The target is the ribonuclease E inhibitor RraB from Flavobacteriaceae.

Target sequence: MKLIDKSTILEVFEDIRQKGEWDINRELLYGYFFLDENRQKLKTVGDNLKKNGYTFVDIFKAESEENEKAEMYYLHIEKVEIHSVDSLFERNIEFYKVAEKFGINSYDGFDIGDV

Starting nanobody, numbered sequentially along the chain: QVQLQESGGGLVQAGGSLRLSCAASGTLLSSNSAGWYRQAPGKEREFVATISRRGRTNYADSVKGRFTISRDNAKNTVYLQMNSLKPEDTAVYYCAVLNYRVGLTSRTWNYWGQGTQVTVSS

This is the structural model for those sequences.
Amino acid sequence: MKLIDKSTILEVFEDIRQKGEWDINRELLYGYFFLDENRQKLKTVGDNLKKNGYTFVDIFKAESEENEKAEMYYLHIEKVEIHSVDSLFERNIEFYKVAEKFGINSYDGFDIGDV
Amino acid sequence: QVQLQESGGGLVQAGGSLRLSCAASGTLLSSNSAGWYRQAPGKEREFVATISRRGRTNYADSVKGRFTISRDNAKNTVYLQMNSLKPEDTAVYYCAVLNYRVGLTSRTWNYWGQGTQVTVSS
Repeated sequence: MKLIDKSTILEVFEDIRQKGEWDINRELLYGYFFLDENRQKLKTVGDNLKKNGYTFVDIFKAESEENEKAEMYYLHIEKVEIHSVDSLFERNIEFYKVAEKFGINSYDGFDIGDV
Repeated sequence: QVQLQESGGGLVQAGGSLRLSCAASGTLLSSNSAGWYRQAPGKEREFVATISRRGRTNYADSVKGRFTISRDNAKNTVYLQMNSLKPEDTAVYYCAVLNYRVGLTSRTWNYWGQGTQVTVSS
């Protein structure tokens, strides 16, 4: 299973600090993305996570490069949080396990934005 | 793939106004923080304005009170209204999507447009 490691998260945090756009130590908006061909599975995951304090943002078609093998969709959920490198790594581990539990093709990482 | 296209730049006399537009495709601006940056020749790119996913705006001190960032989610477009322009505002203005997106197969730190030139004559 492919994993977003701590060194990658550290690089993201350092880039944010260097650019000075946001204070990485305060609340920021963290988005999380699950990828699957079955929209209903994604909706089930999203509804489950809503009960745990996440906002269900959207399910949208993933961009396809060439001939379609199957249409893929992203589930986008988000939460306003404060993270360290360690806590975000642990959150990614949690969501890898959520994807496995619900038979989702993959948990495809996160984004970080301002509130 | 995300693409950002700026428009609305040009030549204007000091004290004048311009409105820049940034049309996005391949992403929803309502799902992202967006912003405007500018770069004069030989200088580092500098922050101008941002609008967060939830609509909070932030401005560089040098433009506060003169520039206004806004977003039209129905048109997937972000704007920069620039009033009371000064020669010091002369630069290439870049639209940006400000998401540090880290996926399993790719890592994208920010998306940038190609830029639009703003020239303010004295």

All structures and binding outcomes described here were computed, and none was measured.

## Round 1: R101K

The replacement R101K, in the binder's CDR3, sent computed binding down. Arg101 had rested against target Phe33 and Asp111, and held target Asp108 through a salt bridge and a hydrogen bond to its backbone. The lysine variant could not be placed reliably, suggesting that positive charge alone was insufficient. Arginine stayed.

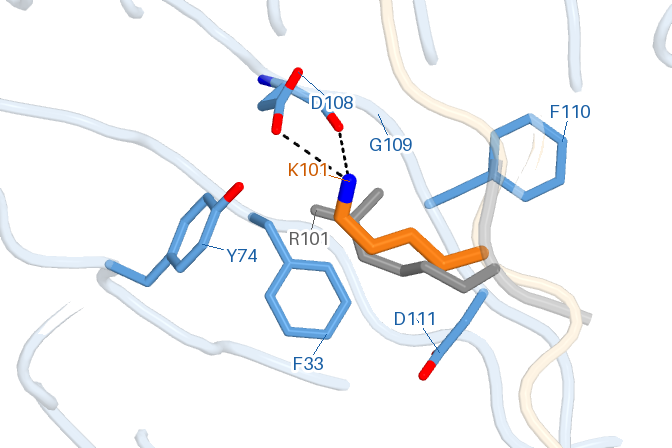
R101K near target Phe33, Asp108 and Asp111, with the old side chain gray, the new one orange and target residues blue. Each close-up shows one of several predicted models, with close polar atoms joined by dashes; only those that persist from model to model count as bonds in the text.

## Round 2: G103S

Computed binding went up with G103S, also in CDR3. Serine, like glycine, only grazed target Ile4, Asp108 and Gly109. Elsewhere, binder Leu28 reached target Phe60 and binder Trp109 reached target Ile16 and Lys19, while some other contacts lapsed. Serine may have helped indirectly by restricting the loop's flexibility, and it joined the working design.

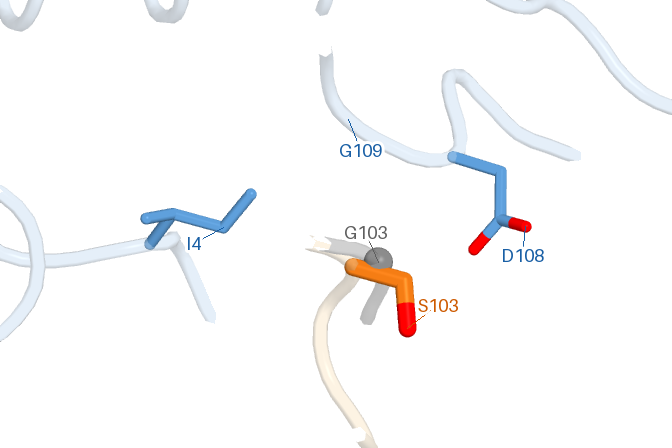
G103S beside target Ile4, Asp108 and Gly109.

## Round 3: S103Q

With S103Q, computed binding went down. Serine had sat just within reach of the target, and the glutamine variant had no dependable pose. A longer side chain may have been hard to accommodate there, so serine remained.

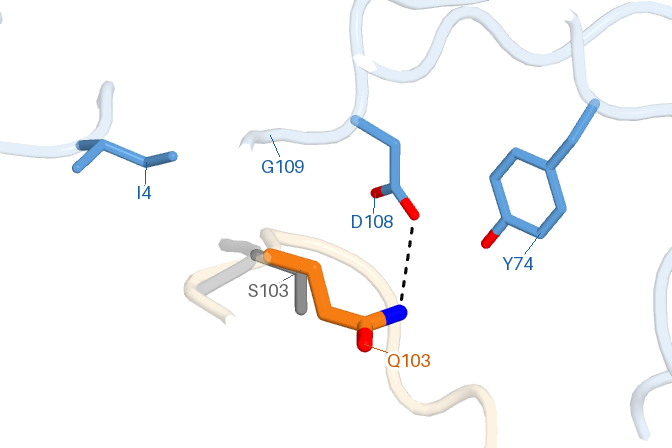
S103Q with target Ile4, Tyr74, Asp108 and Gly109.

## Round 4: W109L

The CDR3 replacement W109L drove computed binding sharply down. In the working design, Trp109 lay against target Ile16, Lys19 and Trp22. The smaller leucine might have covered this patch poorly, but its placement was too uncertain to tell. Tryptophan was retained.

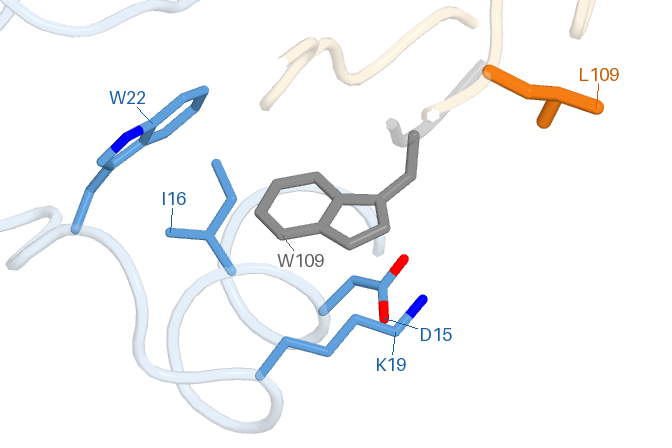
W109L, laid onto the earlier design's pose, with target Asp15, Ile16, Lys19 and Trp22.

## Round 5: S103L

Computed binding went down after S103L, and no reliable pose emerged. Polar glutamine and nonpolar leucine had now both fared worse than serine, pointing to size as the likelier constraint beside target Ile4, Asp108 and Gly109. Ser103 stayed.

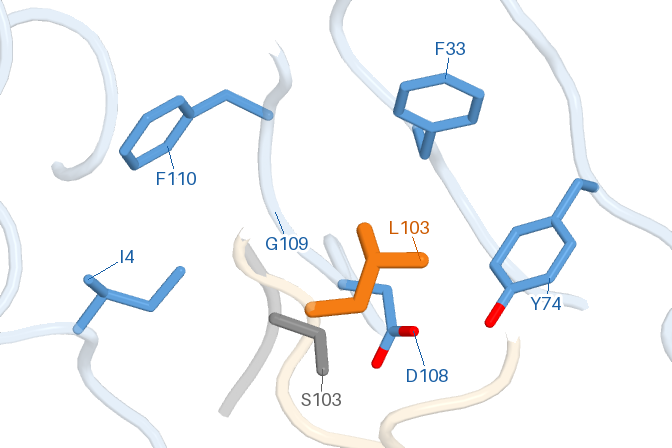
S103L among target Ile4, Phe33, Tyr74, Asp108 and Phe110.

## Round 6: S33D and L104A

Together, S33D in CDR1 and L104A in CDR3 sent computed binding up. Ser33 had only brushed target Asp114, whereas aspartate hydrogen-bonded to that residue's backbone and leaned on target Trp22. Leu104 had touched target Leu3 and Ile4, while alanine met Lys2 instead. Binder Phe47 and Thr50 also gained contact with target Glu21, although binder Arg53 lost its salt bridge to target Glu78. Both replacements were carried forward, and neither could be credited alone.

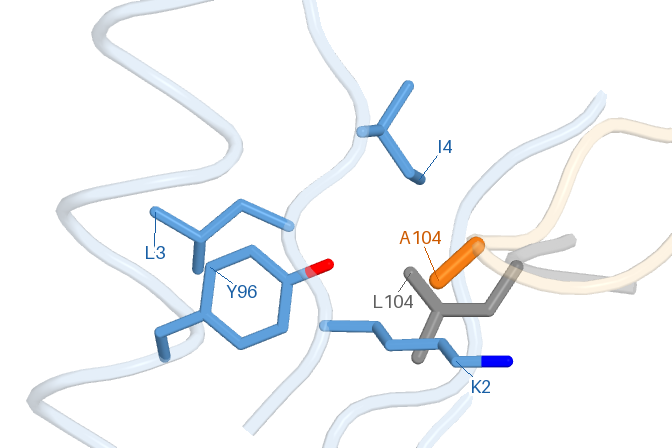
L104A with target Lys2, Leu3, Ile4 and Tyr96.

## Round 7: V102Y

V102Y, in CDR3, brought computed binding far down. Val102 had nestled against target Val12 and Phe110, pairing its backbone with that of Phe110. The tyrosine variant could not be positioned with confidence. A compact side chain probably suited this hydrophobic spot better than an aromatic ring, and valine was kept.

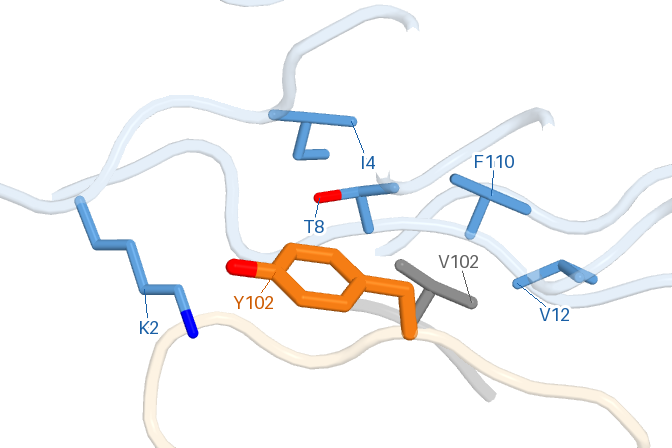
V102Y near target Ile4, Thr8, Val12 and Phe110.

## Round 8: W109I

Computed binding held about level with W109I. Trp109 had by then moved onto the target's helical residues Glu11, Val12 and Asp15. Isoleucine made no lasting contact, though binder Val102 picked up target Ile4. Tryptophan thus appeared dispensable in this design, despite the earlier leucine result, but with no gain it was left in place.

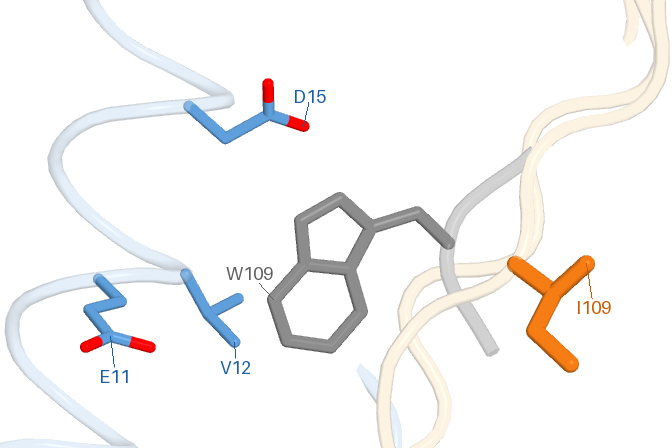
W109I with target Glu11, Val12 and Asp15.

## Round 9: Y100L

Computed binding went steeply down with Y100L in CDR3. Tyr100 had lain among target Val12, Ile16, Trp22 and Ile112, hydrogen-bonded to Lys19 and Glu21, and paired its backbone with Ile112. Leucine, which yielded no trustworthy pose, is hydrophobic but lacks the ring and hydroxyl that seemed to match this partly polar site. Tyrosine stayed.

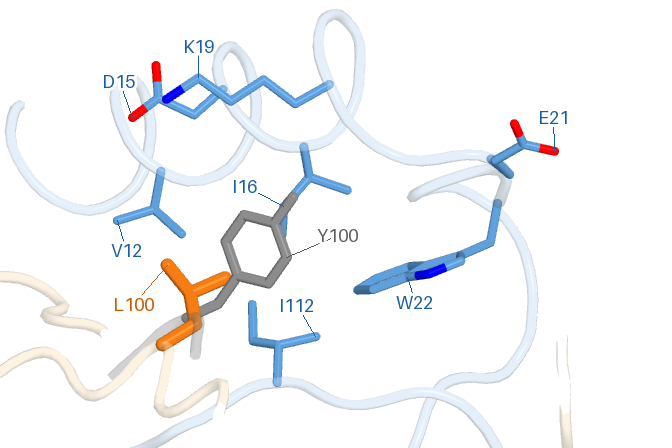
Y100L amid target Val12, Ile16, Glu21, Trp22 and Ile112.

## Round 10: Y100R

Y100R also took computed binding far down. Arginine still touched target Ile16, Trp22 and Ile112, and formed salt bridges with Asp15 and Glu21. However, it lost the Val12 contact and the backbone pairing with Ile112, and put positive charge near target Lys19. The salt bridges apparently could not offset these costs, and the replacement was dropped.

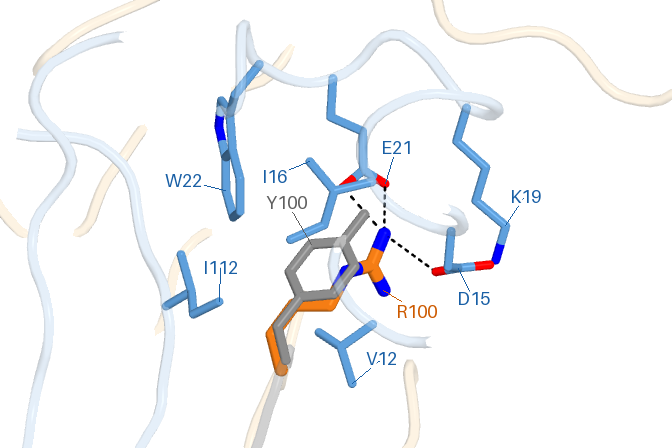
Y100R with target Asp15, Ile16, Lys19, Glu21, Trp22 and Ile112.

## Round 11: R101K

Tried on the updated working design, R101K again sent computed binding down. This time lysine reproduced arginine's contacts with target Phe33, Asp111 and Asp108. Neighboring binder Tyr100, however, lost its backbone pairing with target Ile112, and binder Trp109 left target Val12. Arginine's longer reach and flat tip may have seated the loop better, and it was retained.

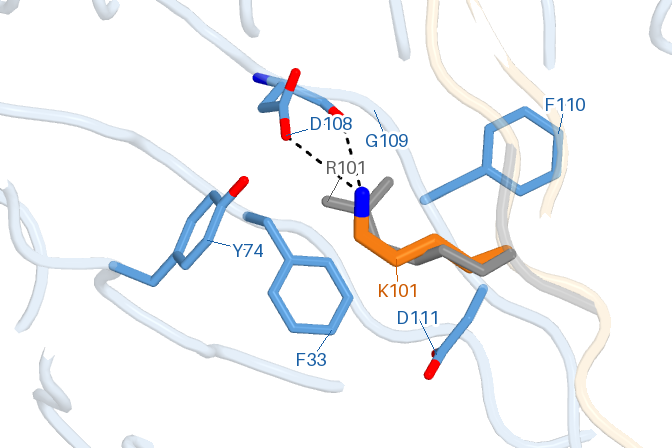
R101K beside target Phe33, Asp108 and Asp111.

## Round 12: N110H

Computed binding went up with N110H in CDR3. Asparagine had only skimmed target Asp15 and Lys19, whereas histidine settled against Lys19. Binder Tyr37 and Leu98 gained packing with target Glu21, and Leu98 also with Trp22. Binder Tyr100 lost its hydrogen bond to target Lys19, and binder Trp109 lost target Val12. The ring plausibly filled this edge of the interface better, and His110 entered the working design.

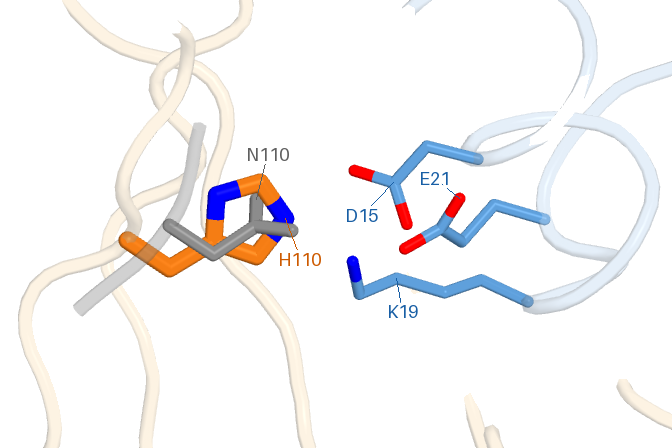
N110H next to target Asp15, Lys19 and Glu21.

## Round 13: T50E

The CDR2 replacement T50E pushed computed binding far down. Thr50 had rested against target Glu21, but glutamate found no stable partner. The pose shifted, and binder framework residues Tyr37 and Phe47 both lost Glu21. Repulsion between the two glutamates was a likely cause. Threonine remained.

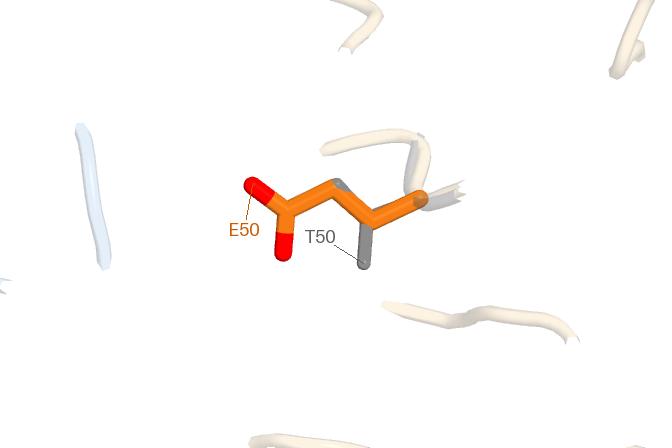
T50E, with the old binder laid onto the new pose and no target residue close enough to draw.

## Round 14: W109R

W109R sent computed binding up. Neither tryptophan, at this stage, nor arginine touched the target consistently, so the contacts did not explain the gain. The differing results for leucine, isoleucine and arginine came from different working designs and may have depended on that background. Arg109 was carried forward.

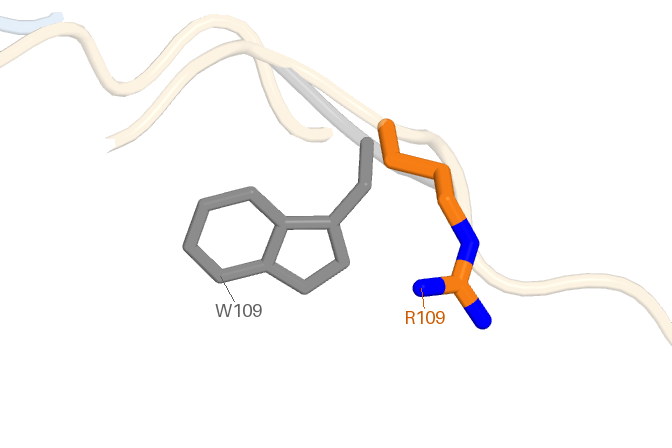
W109R, with no target residue near enough to draw.

## Round 15: V102W and R107H

With V102W and R107H together in CDR3, computed binding went down. Tryptophan kept valine's backbone pairing with target Phe110 and spread onto Lys2, Leu3, Thr8 and Gly109, but lost Val12. Histidine gave up arginine's contact with target Thr8. Despite some gains elsewhere, binder Leu98 lost target Glu21 and Trp22. Bulk at position 102 may again have been unhelpful, though the two effects could not be separated. Neither replacement was kept.

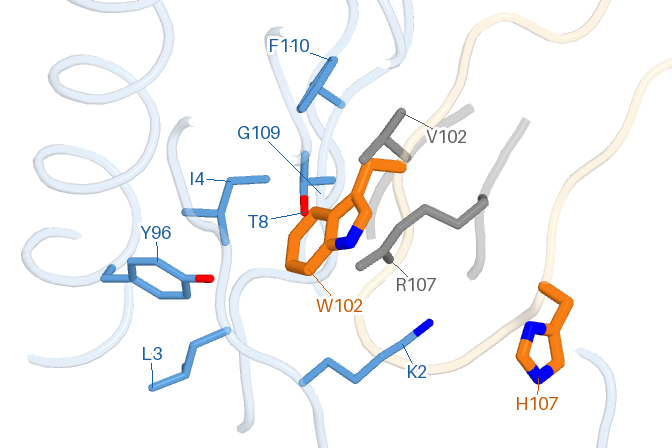
V102W and R107H with target Lys2, Leu3, Ile4, Thr8, Gly109 and Phe110.

## Round 16: Y100K

Computed binding went far down with Y100K, and the variant had no reliable pose. Tyr100 had been touching target Val12, Asp15, Ile16, Trp22 and Ile112 while hydrogen-bonding to Glu21. Like leucine and arginine, lysine presumably could not stand in for a hydroxyl-tipped ring. Tyrosine was retained.

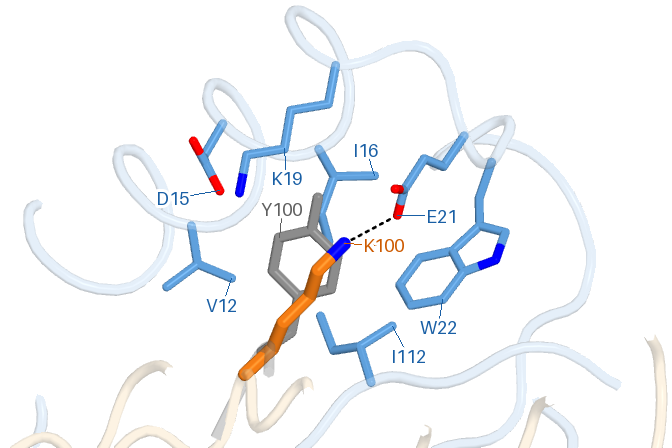
Y100K among target Val12, Asp15, Ile16, Glu21, Trp22 and Ile112.

## What the predictions favored

The best design came from round 14 and carried S33D, G103S, L104A, W109R and N110H. Its computed binding was far above that of the starting nanobody, and its interface was predicted with confidence.

Final sequence: QVQLQESGGGLVQAGGSLRLSCAASGTLLSSNDAGWYRQAPGKEREFVATISRRGRTNYADSVKGRFTISRDNAKNTVYLQMNSLKPEDTAVYYCAVLNYRVSATSRTRHYWGQGTQVTVSS

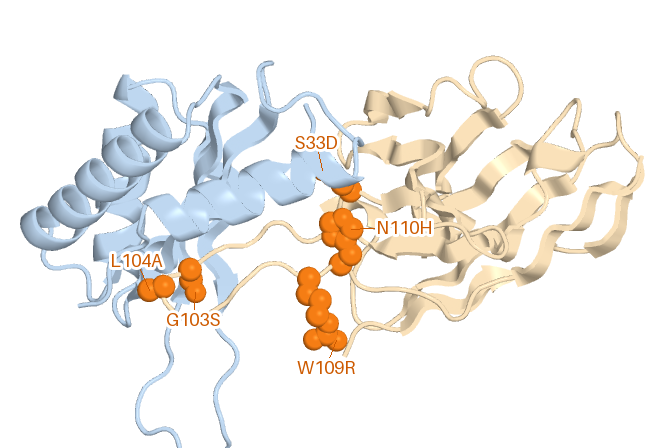
The whole final complex, with the target pale blue, the binder pale orange and side chains that differ from the start as orange spheres.

The predictions favored a CDR3 core paired backbone to backbone with the target strand bearing Phe110 and Ile112. That core called for tyrosine at binder position 100, between hydrophobic residues and target Glu21; arginine at 101, facing target Asp108; compact valine at 102; and small serine at 103.

Around the core, the models preferred histidine at binder position 110, against target Lys19, and Asp33 and Ala104 as a pair. Binder Arg109 was favored without an evident contact. Binder Tyr37, Phe47, Thr50 and Leu98 surrounded target Glu21, while CDR2 arginines 53, 54 and 56, never varied, met the target's acidic Glu78 and Asp114.

The changes to avoid, on these predictions, were loss of the aromatic ring at binder position 100, lysine at 101, bulky side chains at 102 or 103, and negative charge at 50, beside target Glu21.